Reading an antibody interface on HssR, one edit at a time

The target here is HssR, the heme response regulator from Bacillota, which works with a sensor kinase to help bacteria cope with excess heme. The binder is an antibody Fv, one heavy-chain and one light-chain variable domain. Residues are numbered straight along each chain as shown, not by an antibody scheme.

Target sequence: MVKPFKLGELGARVEAHLRRENRGDSGSTAKFFDSLAINYDKRQVSYQDKEIPLTKKEFDIVELLTRNPGQVFDKERIYEVIWGYDGEGNSSIIVEHIRRIRKKFMEYTEKNYIETVWGIGYKWEN

Starting design, heavy chain then light chain: VH: EVQLVESGGGLVKPGGSLRLSCAASGFDLSDAWMSWVRQTPEKRLEWVATIGLDPSKKYFPDSVQGRFTISRDNAKNSLYLQMNSLRAEDTAVYYCARTDAMTLDKYFDSWGQGTTVTVSS VL: DIVMTQTPLSLSVTPGQPASISCKSSQSVVLNNGKNLLNWYLQKPGQSPQLLIYLGSKRASGVPDRFSGSGSGTDFTLKISRVEAEDVGVYYCLQMYSYPFTFGGGTKVEIK

The two are predicted to dock like this:
Amino acid sequence: MVKPFKLGELGARVEAHLRRENRGDSGSTAKFFDSLAINYDKRQVSYQDKEIPLTKKEFDIVELLTRNPGQVFDKERIYEVIWGYDGEGNSSIIVEHIRRIRKKFMEYTEKNYIETVWGIGYKWEN
Amino acid sequence: EVQLVESGGGLVKPGGSLRLSCAASGFDLSDAWMSWVRQTPEKRLEWVATIGLDPSKKYFPDSVQGRFTISRDNAKNSLYLQMNSLRAEDTAVYYCARTDAMTLDKYFDSWGQGTTVTVSS
Amino acid sequence: DIVMTQTPLSLSVTPGQPASISCKSSQSVVLNNGKNLLNWYLQKPGQSPQLLIYLGSKRASGVPDRFSGSGSGTDFTLKISRVEAEDVGVYYCLQMYSYPFTFGGGTKVEIK
């Protein structure tokens, strides 16, 4: 007879270990690009300590891109990851979401963090 | 409706300078890559400059590299071409042209009416 | 630099007859995903250029279906199935595959 483990407790201890190895604080839960900070636990983006208000889907896109900086994602792949296979609608909404994210970032900086890779898709500019 | 209106053309002597402006309306300049294209007296079209959404991303052909610079003022919705050390071969009609950054497909979807630059002694 | 060669240099067409314009690039202008970064423009007399075809074959908004683009890689064709008086002007191809962006030399279309 095999006793079940408490997987949640084991997972939490592994996560804490990984955070300490990656950064002097909670580095695996955040990323920094100059003055831009992405906090994945709080689902917050800030510029020079001022929060940039993103919708749930806008943050999901920023998270996907910032966890994979330099990787090019086409509209279909972004839609699939964030809305899933059974989402109502299609990948054309990604263009408008990217526009909204860029506009919100432009209220704080002239730097364009989401680069258009013409004919292919989008990537996060390191 | 998208409109682009160029200005600042004129007669200038070789070695002189000129600054062209392009006033945009019907869209936010921050949604577009903006370019200058010129048409020579022989009716050839030549790409001259492009500026991206990030204003530090600027591109030029060798024929104008180091002599021309491109800039944008998103608050005024205006694009500029500073032309220095002008030569007779820079004589052309200068158009500003838009590439909509809302698409992934690269083409000039809108052109202004053009402004004429004549470089002659 | 990618050299764009258009033929013919000029074309006189009887109204209602077809016309065909060739654009050849010195290097491939197709992306790995099959998209051709080749565009066609028409400059009518006294006007600025206007977009006709993008990505080698897609018609711009408001362009009549008598205009069609075809080809891939290095060889591209613009066809007008039935030339009308309003189609008079100079046709240019443009590659935007690599810097510097380069135009073809133009093809003047006239009605005879």
């Amino acid at each position: 007879m095999v006793k079940p483990f408490k997987l949640g407790e084991l997972g939490a201890r592994v996560e804490a270990h990984l955070r300490r190895e990656n950064r002097g604080d909670s580095g695996s839960t955040a990323k920094f690009f100059d003055s831009l900070a992405i906090n994945y636990d709080k689902r917050q983006v800030s510029y020079q300590d001022k929060e940039i208000p993103l919708t749930k889907k806008e943050f999901d896109i920023v998270e996907l891109l910032t966890r994979n900086p330099g990787q090019v994602f086409d509209k279909e792949r972004i839609y699939e990851v964030i809305w899933g296979y059974d989402g109502e609608g299609n990948s054309s909404i990604i263009v408008e979401h990217i526009r909204r994210i860029r506009k919100k970032f432009m209220e704080y900086t002239e730097k364009n963090y989401i680069e258009t890779v013409w004919g292919i898709g989008y990537k996060w500019e390191n | 409706e998208v409109q682009l209106v160029e200005s600042g053309g004129g007669l200038v002597k070789p070695g002189g300078s000129l600054r062209l402006s392009c006033a945009a309306s019907g869209f936010d300049l921050s949604d577009a890559w903006m370019s200058w294209v010129r048409q020579t007296p022989e009716k050839r079209l030549e790409w001259v400059a492009t500026i991206g959404l990030d204003p530090s991303k600027k591109y030029f052909p060798d024929s104008v590299q180091g002599r021309f610079t491109i800039s944008r003022d998103n608050a005024k919705n205006s694009l500029y071409l500073q032309m220095n050390s002008l030569r007779a071969e820079d004589t052309a009609v200068y158009y500003c042209a838009r590439t909509d950054a809302m698409t992934l497909d690269k083409y000039f979807d809108s052109w202004g009416q053009g402004t004429t630059v004549t470089v002659s002694s | 630099d990618i050299v764009m060669t258009q033929t013919p240099l000029s074309l006189s067409v009887t109204p209602g007859q077809p016309a065909s314009i060739s654009c050849k690039s010195s290097q491939s202008v197709v992306l790995n995903n099959g998209k051709n970064l080749l565009n066609w423009y028409l400059q009518k007399p006294g006007q600025s250029p206007q977009l006709l075809i993008y990505l080698g074959s897609k018609r711009a908004s408001g362009v009549p279906d008598r205009f069609s683009g075809s080809g891939s890689g290095t060889d591209f064709t613009l066809k007008i199935s039935r030339v009308e008086a309003e189609d008079v002007g100079v046709y240019y191809c443009l590659q935007m595959y690599s810097y510097p962006f380069t135009f073809g030399g133009g093809t003047k279309v006239e009605i005879k």

The starting design sits across a target helix, the loop after it, and a strand-and-loop region around W118 and G119. On the helix, heavy-chain D28 and D31 form salt bridges with target K103, and D31 also reaches R99. Heavy-chain S30 hydrogen-bonds to K103, M102 rests on V95 and R99, and L53 covers R102 and N112. Further along, heavy-chain L104 fills a spot between K75, G121 and Y122 while its backbone pairs with that of G119. Heavy-chain W33, T99 and K106 all lie against W118, and K57 forms a salt bridge with E125. The light chain works mainly through its first loop: L31 touches G119, and N33 and K35 hydrogen-bond to its backbone.

All the structures and binding outcomes below are computed by a model, not measured, so whether any of these designs really binds is unknown. Each variant is compared with the current lead, which at the outset is the starting design.

The first variant changes K to N at heavy-chain position 106, in the third loop, where the lysine lies along target W118. The edit is predicted to boost binding, and it becomes the current lead. N106 still rests on W118, while light-chain K35 loses its hydrogen bond to the G119 backbone. The listed contacts therefore don't explain the gain; a shorter, uncharged side chain may simply suit this spot beside an aromatic ring better.

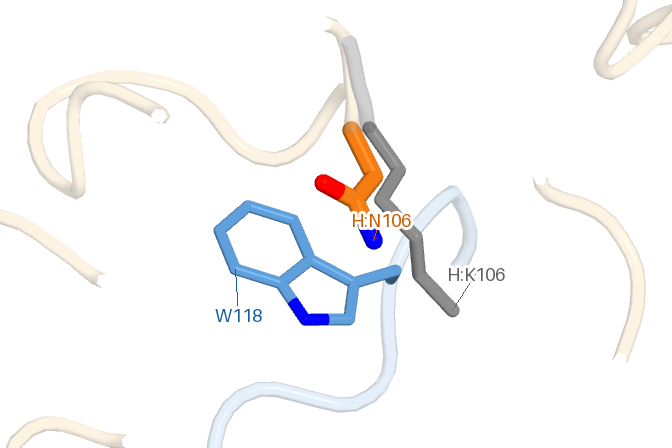
Heavy-chain K106N beside target W118, with the old side chain in gray, the new one in orange and the target in blue. Each close-up shows one of several predicted models, with close polar atoms joined by dashes; a bond that most other predictions lack is treated as absent in the text.

Next comes L to Y at heavy-chain position 53, in the second loop, where the leucine packs against target R102. The modelled interface deteriorates sharply, and the current lead stays. The model can't place Y53 with any confidence, so there are no new contacts to read. The larger, more polar ring may be hard to accommodate here.

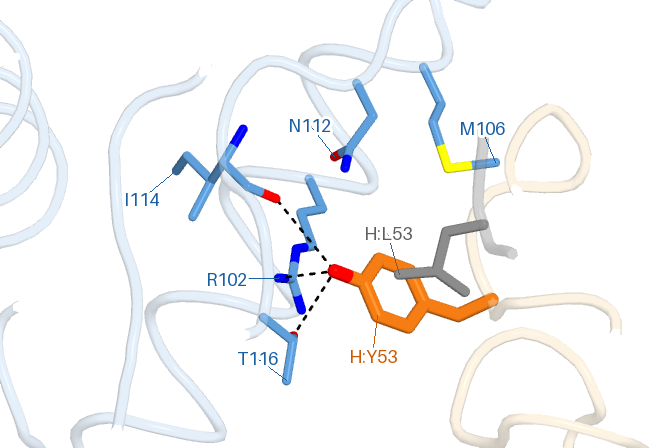
Heavy-chain L53Y, shown with target R102, M106, N112, I114 and T116.

In the third heavy-chain loop, this variant swaps D to Y at position 105. The aspartate only grazes target W118 and G119. Even so, the variant scores far below the current lead, which is kept. Again the new side chain has no reliable modelled position. The edit removes a negative charge and adds bulk at once, and the result can't say which matters more.

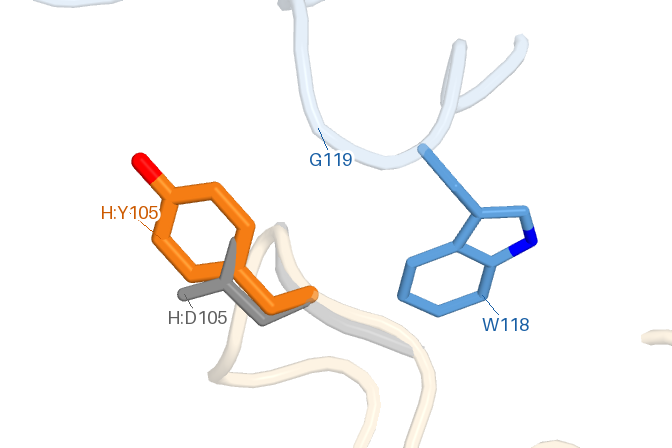
Heavy-chain D105Y, shown with target W118 and G119.

Two edits arrive together here: N to P at heavy-chain position 106, and N to D at light-chain position 32. N106 rests on target W118, while light-chain N32 has no steady contact with the target. Predicted binding improves, and the pair is carried forward as the current lead. P106 keeps the W118 contact, and D32 still touches nothing consistently. Elsewhere, heavy-chain W33 now also reaches T116, light-chain M96 joins the packing on W118, and K35 regains its hydrogen bond to the G119 backbone, though heavy-chain T99 leaves W118. A compact, nonpolar proline plausibly suits the tryptophan, but the edits are not separated, so neither can claim the gain.

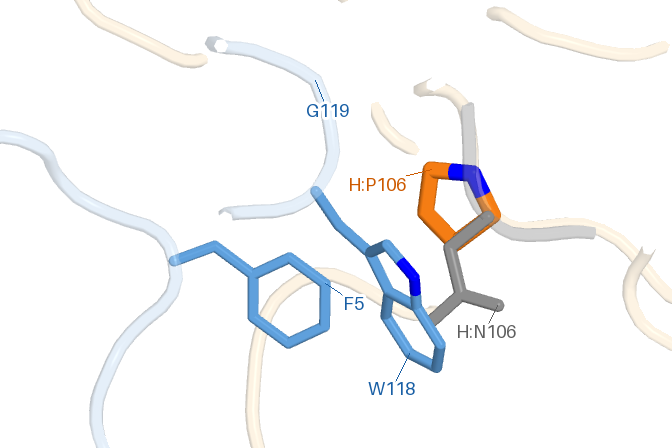
Heavy-chain N106P, with the old binder laid onto the new pose and target F5, W118 and G119 drawn.

Does the new lead change the picture at heavy-chain position 53? This variant again makes L to Y there, where the leucine packs on target R102. The answer is a large predicted loss, and the lead is unchanged. This time Y53 is placed, and it touches R102, M106 and N112, more than the leucine did. But W33 loses T116, and light-chain M96 and F101 both come away from W118. The added bulk probably costs more in the surrounding packing than its own contacts return.

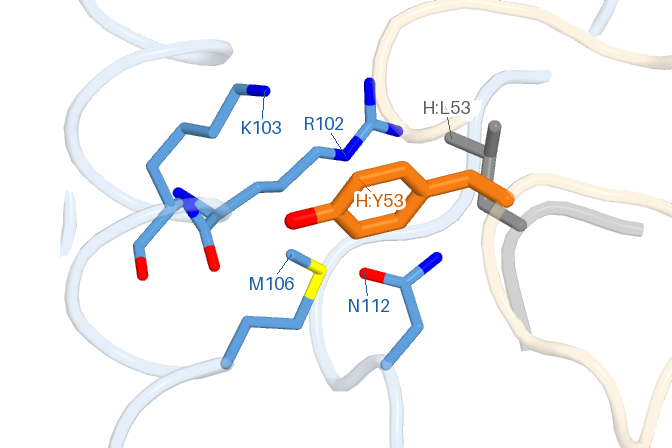
Heavy-chain L53Y on the newer lead, shown with target R102, K103, M106 and N112.

One position along, the edit is D to Y at heavy-chain position 54. The aspartate packs on target K111 and N112 and hydrogen-bonds to the N112 backbone. The variant is predicted to diminish binding, so the lead stands. Y54 lies on M106 and N112 but gives up both K111 and the hydrogen bond. Losing a small, negatively charged side chain beside a lysine is a likely part of the cost.

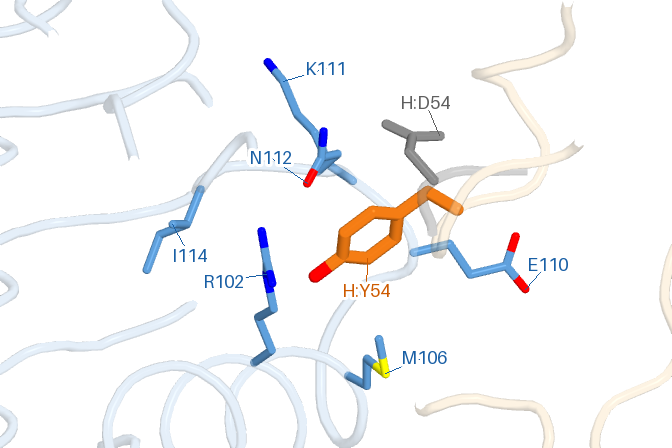
Heavy-chain D54Y, shown with target R102, M106, E110, K111, N112 and I114.

On the light chain, this variant makes two edits in the first loop: L to F at position 31 and L to F at position 37. L31 packs on target G119 and I120, while L37 hardly meets W118. Together they score far below the current lead, which is retained. F31 keeps I120 but loses G119, F37 settles on G119, and heavy-chain D54 loses its contacts with N112. Two larger rings may crowd the area around G119, though the pair doesn't show which one does the harm.

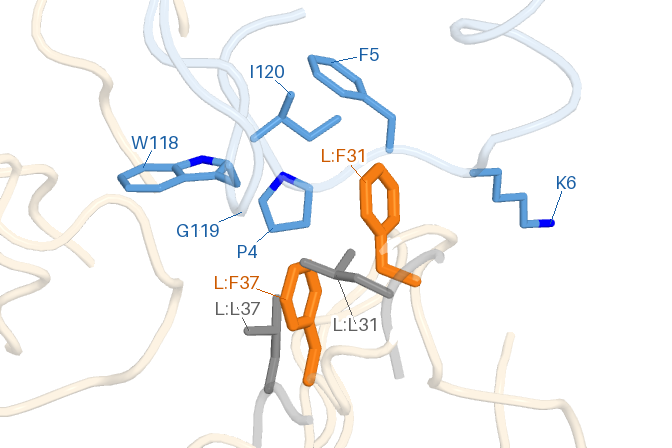
Light-chain L31F and L37F, shown with target P4, F5, K6, W118, G119 and I120.

The edit at light-chain position 97, in the third loop, is Y to F. The tyrosine has no steady contact with the target. Predicted binding is about level with the current lead, which is kept. F97 has no steady contact either, so removing one hydroxyl group where little touches the target would be expected to matter little.

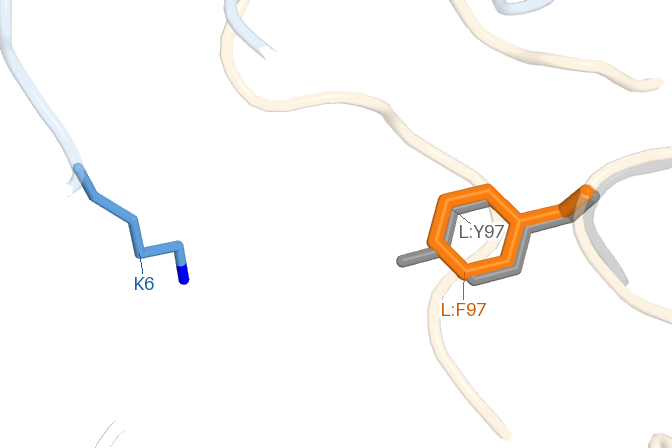
Light-chain Y97F, shown with target K6.

Back on the heavy chain, the edit is Y to W at position 59, in the second loop, another residue without a steady target contact. The modelled interface neither improves nor deteriorates to speak of, and the lead remains. W59 does pick up packing on target M1, and D28 adds a salt bridge with R99. On paper these are gains, yet the prediction doesn't reward them, and the contacts don't say why.

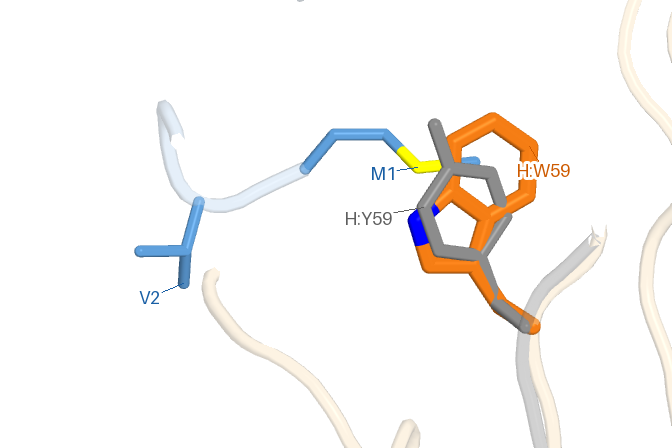
Heavy-chain Y59W, shown with target M1 and V2.

This variant makes L to P at heavy-chain position 104, where the leucine packs on target K75, G121 and Y122 and its backbone hydrogen-bonds to the backbone of G119. Binding is predicted to fall a long way, and the lead holds. The backbone bond survives, but all the side-chain packing disappears. D54 also loses its contacts with N112, while L53 gains one there. Proline is probably too small to replace the leucine's greasy surface.

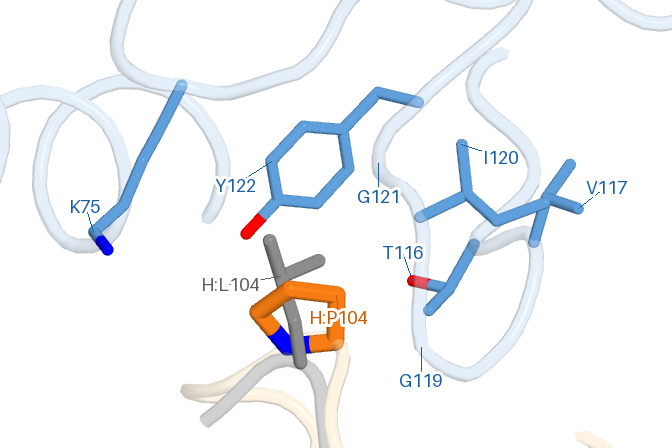
Heavy-chain L104P, shown with target K75, T116, V117, G119, I120, G121 and Y122.

At light-chain position 99, in the third loop, Y is changed to I. The tyrosine makes only slight contact with target W118. The variant scores about the same as the current lead, which is not replaced. I99 has no steady contact, and so little was touching before that the small effect is unsurprising.

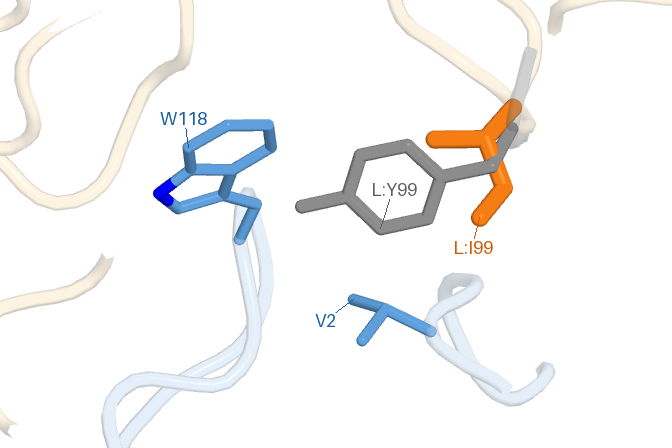
Light-chain Y99I, shown with target V2 and W118.

Heavy-chain position 102 is next, with M to I. The methionine spans target V95, E96 and R99. This edit is predicted to diminish binding, and the lead is kept. I102 holds on to V95 alone. The shorter, branched side chain likely can't cover as much of the helix as the long, flexible methionine.

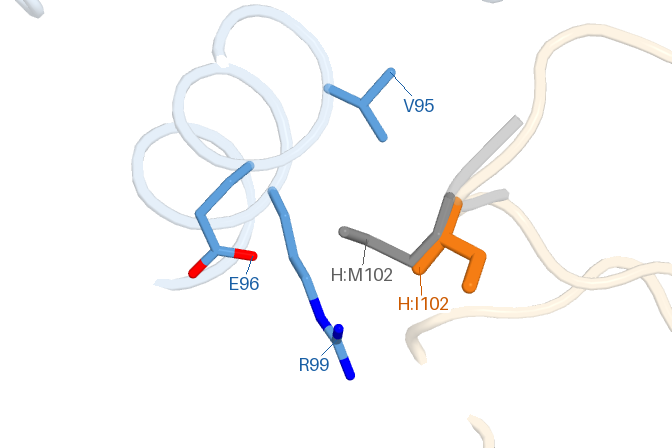
Heavy-chain M102I, shown with target V95, E96 and R99.

Position 53 of the heavy chain returns with a different aromatic, L to W, again replacing the leucine on target R102. The modelled interface is much worse, and the lead stays in place. Like the tyrosine before it, W53 gains M106 and N112 while keeping R102. Meanwhile W33 leaves T116, D54 loses its hydrogen bond to the N112 backbone, and light-chain F101 leaves W118. Size again looks like the likely problem.

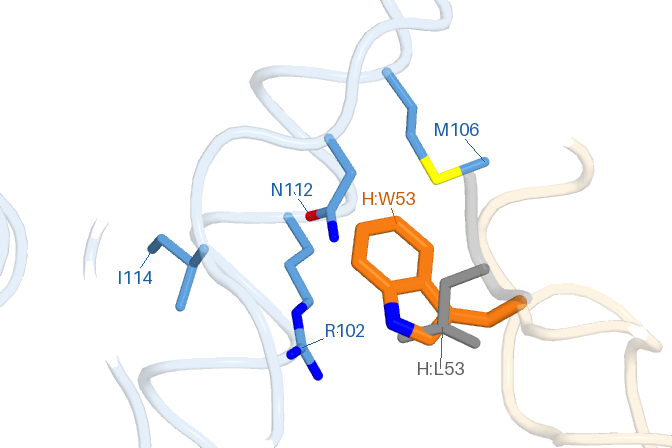
Heavy-chain L53W, shown with target R102, M106, N112 and I114.

In the first light-chain loop, N becomes L at position 33. The asparagine side chain hydrogen-bonds to the backbone of target G119. The variant falls far short of the current lead in predicted binding, so nothing is carried forward. L33 has no steady contact. A leucine side chain can't form hydrogen bonds, which fits the loss.

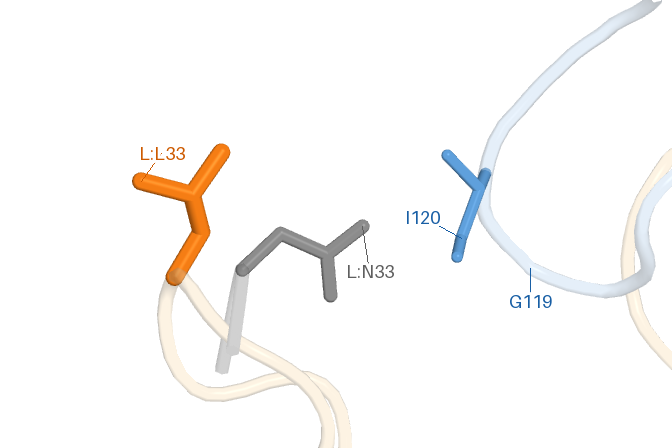
Light-chain N33L, shown with target G119 and I120.

Light-chain position 99 is tested again, this time Y to L, with the same slight touch on target W118 at stake. There is no real predicted change, and the lead is kept. L99, like isoleucine, makes no steady contact, which suggests this position adds little.

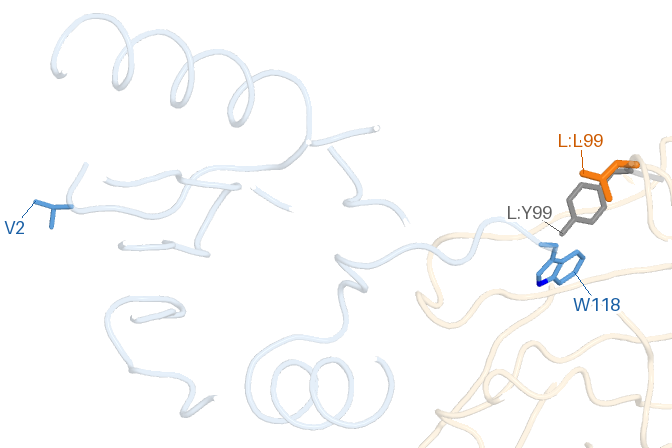
Light-chain Y99L, shown with target V2 and W118.

Another pair follows: D to T at heavy-chain position 54 and L to F at light-chain position 37. D54 touches target K111 and N112 and hydrogen-bonds to the N112 backbone, while L37 barely meets W118. The pair scores below the current lead, which remains. T54 keeps only packing on N112, and F37 now lies on W118 and G119. T99 returns to W118 as light-chain M96 and F101 leave it. Losing the aspartate's charge and hydrogen bond may contribute, but the edits can't be told apart.

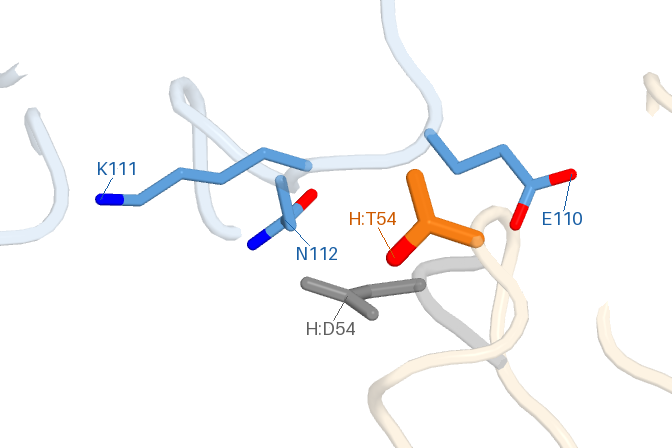
Heavy-chain D54T, shown with target E110, K111 and N112.

The edit at heavy-chain position 33, in the first loop, is W to A, trimming a large ring that packs on target T116 and W118. Predicted binding barely moves, and the lead is unchanged. A33 still touches W118, and L53 and T99 now pack there too, while light-chain M96 and F101 drop away and D54 loses its hydrogen bond to N112. Neighbors taking over on W118 may offset the lost bulk.

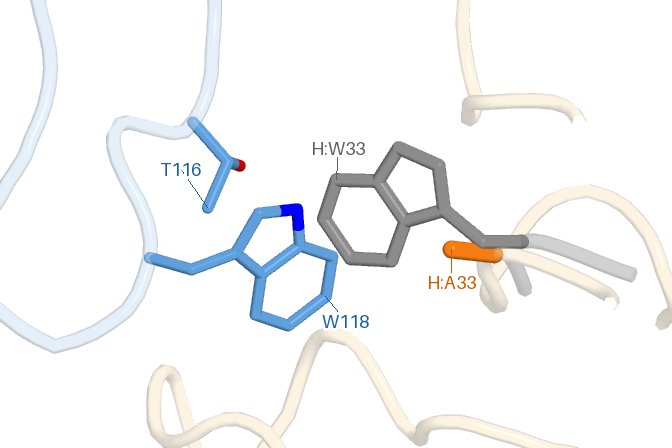
Heavy-chain W33A, shown with target T116 and W118.

The overall best is therefore the design carrying P at heavy-chain position 106 and D at light-chain position 32. Its predicted binding is far better than the starting design's, and its modelled interface is confident.

Best design, heavy chain then light chain: VH: EVQLVESGGGLVKPGGSLRLSCAASGFDLSDAWMSWVRQTPEKRLEWVATIGLDPSKKYFPDSVQGRFTISRDNAKNSLYLQMNSLRAEDTAVYYCARTDAMTLDPYFDSWGQGTTVTVSS VL: DIVMTQTPLSLSVTPGQPASISCKSSQSVVLDNGKNLLNWYLQKPGQSPQLLIYLGSKRASGVPDRFSGSGSGTDFTLKISRVEAEDVGVYYCLQMYSYPFTFGGGTKVEIK

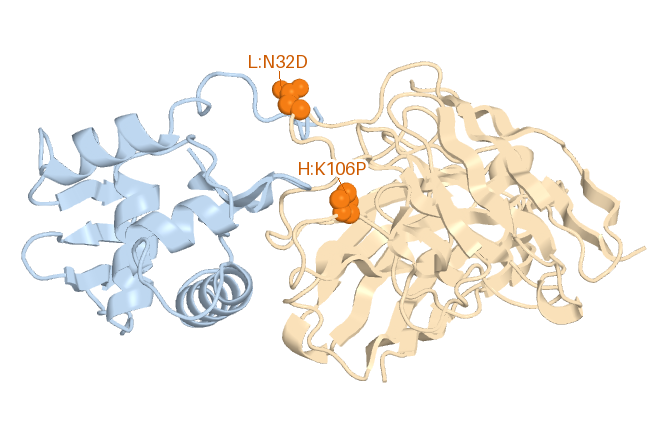
The whole final complex, with the target in pale blue, the binder in pale orange and the side chains that differ from the start as orange spheres.

What does this target want from a binder? On the helix, the predictions favor a long, flexible, nonpolar side chain at heavy-chain 102 and a leucine at 53, where both larger aromatics cost a lot. Acids at heavy-chain 28 and 31 suit the basic residues R99 and K103, though neither was varied. At the N112 loop, aspartate at heavy-chain 54 is favored: tyrosine is predicted to be worse, and threonine was too, though only alongside another edit. Around G119, keep leucine at heavy-chain 104 for its packing and asparagine at light-chain 33 for its hydrogen bond. Beside W118, asparagine is favored over lysine at heavy-chain 106, and proline looks better still, though it came with the light-chain 32 edit. Avoid tyrosine at heavy-chain 105, and be wary of phenylalanine at light-chain 31 and 37, which did poorly together. Heavy-chain 33 and 59 and light-chain 97 and 99 look tolerant of the changes tried, so they may be places to adjust other properties at little predicted cost.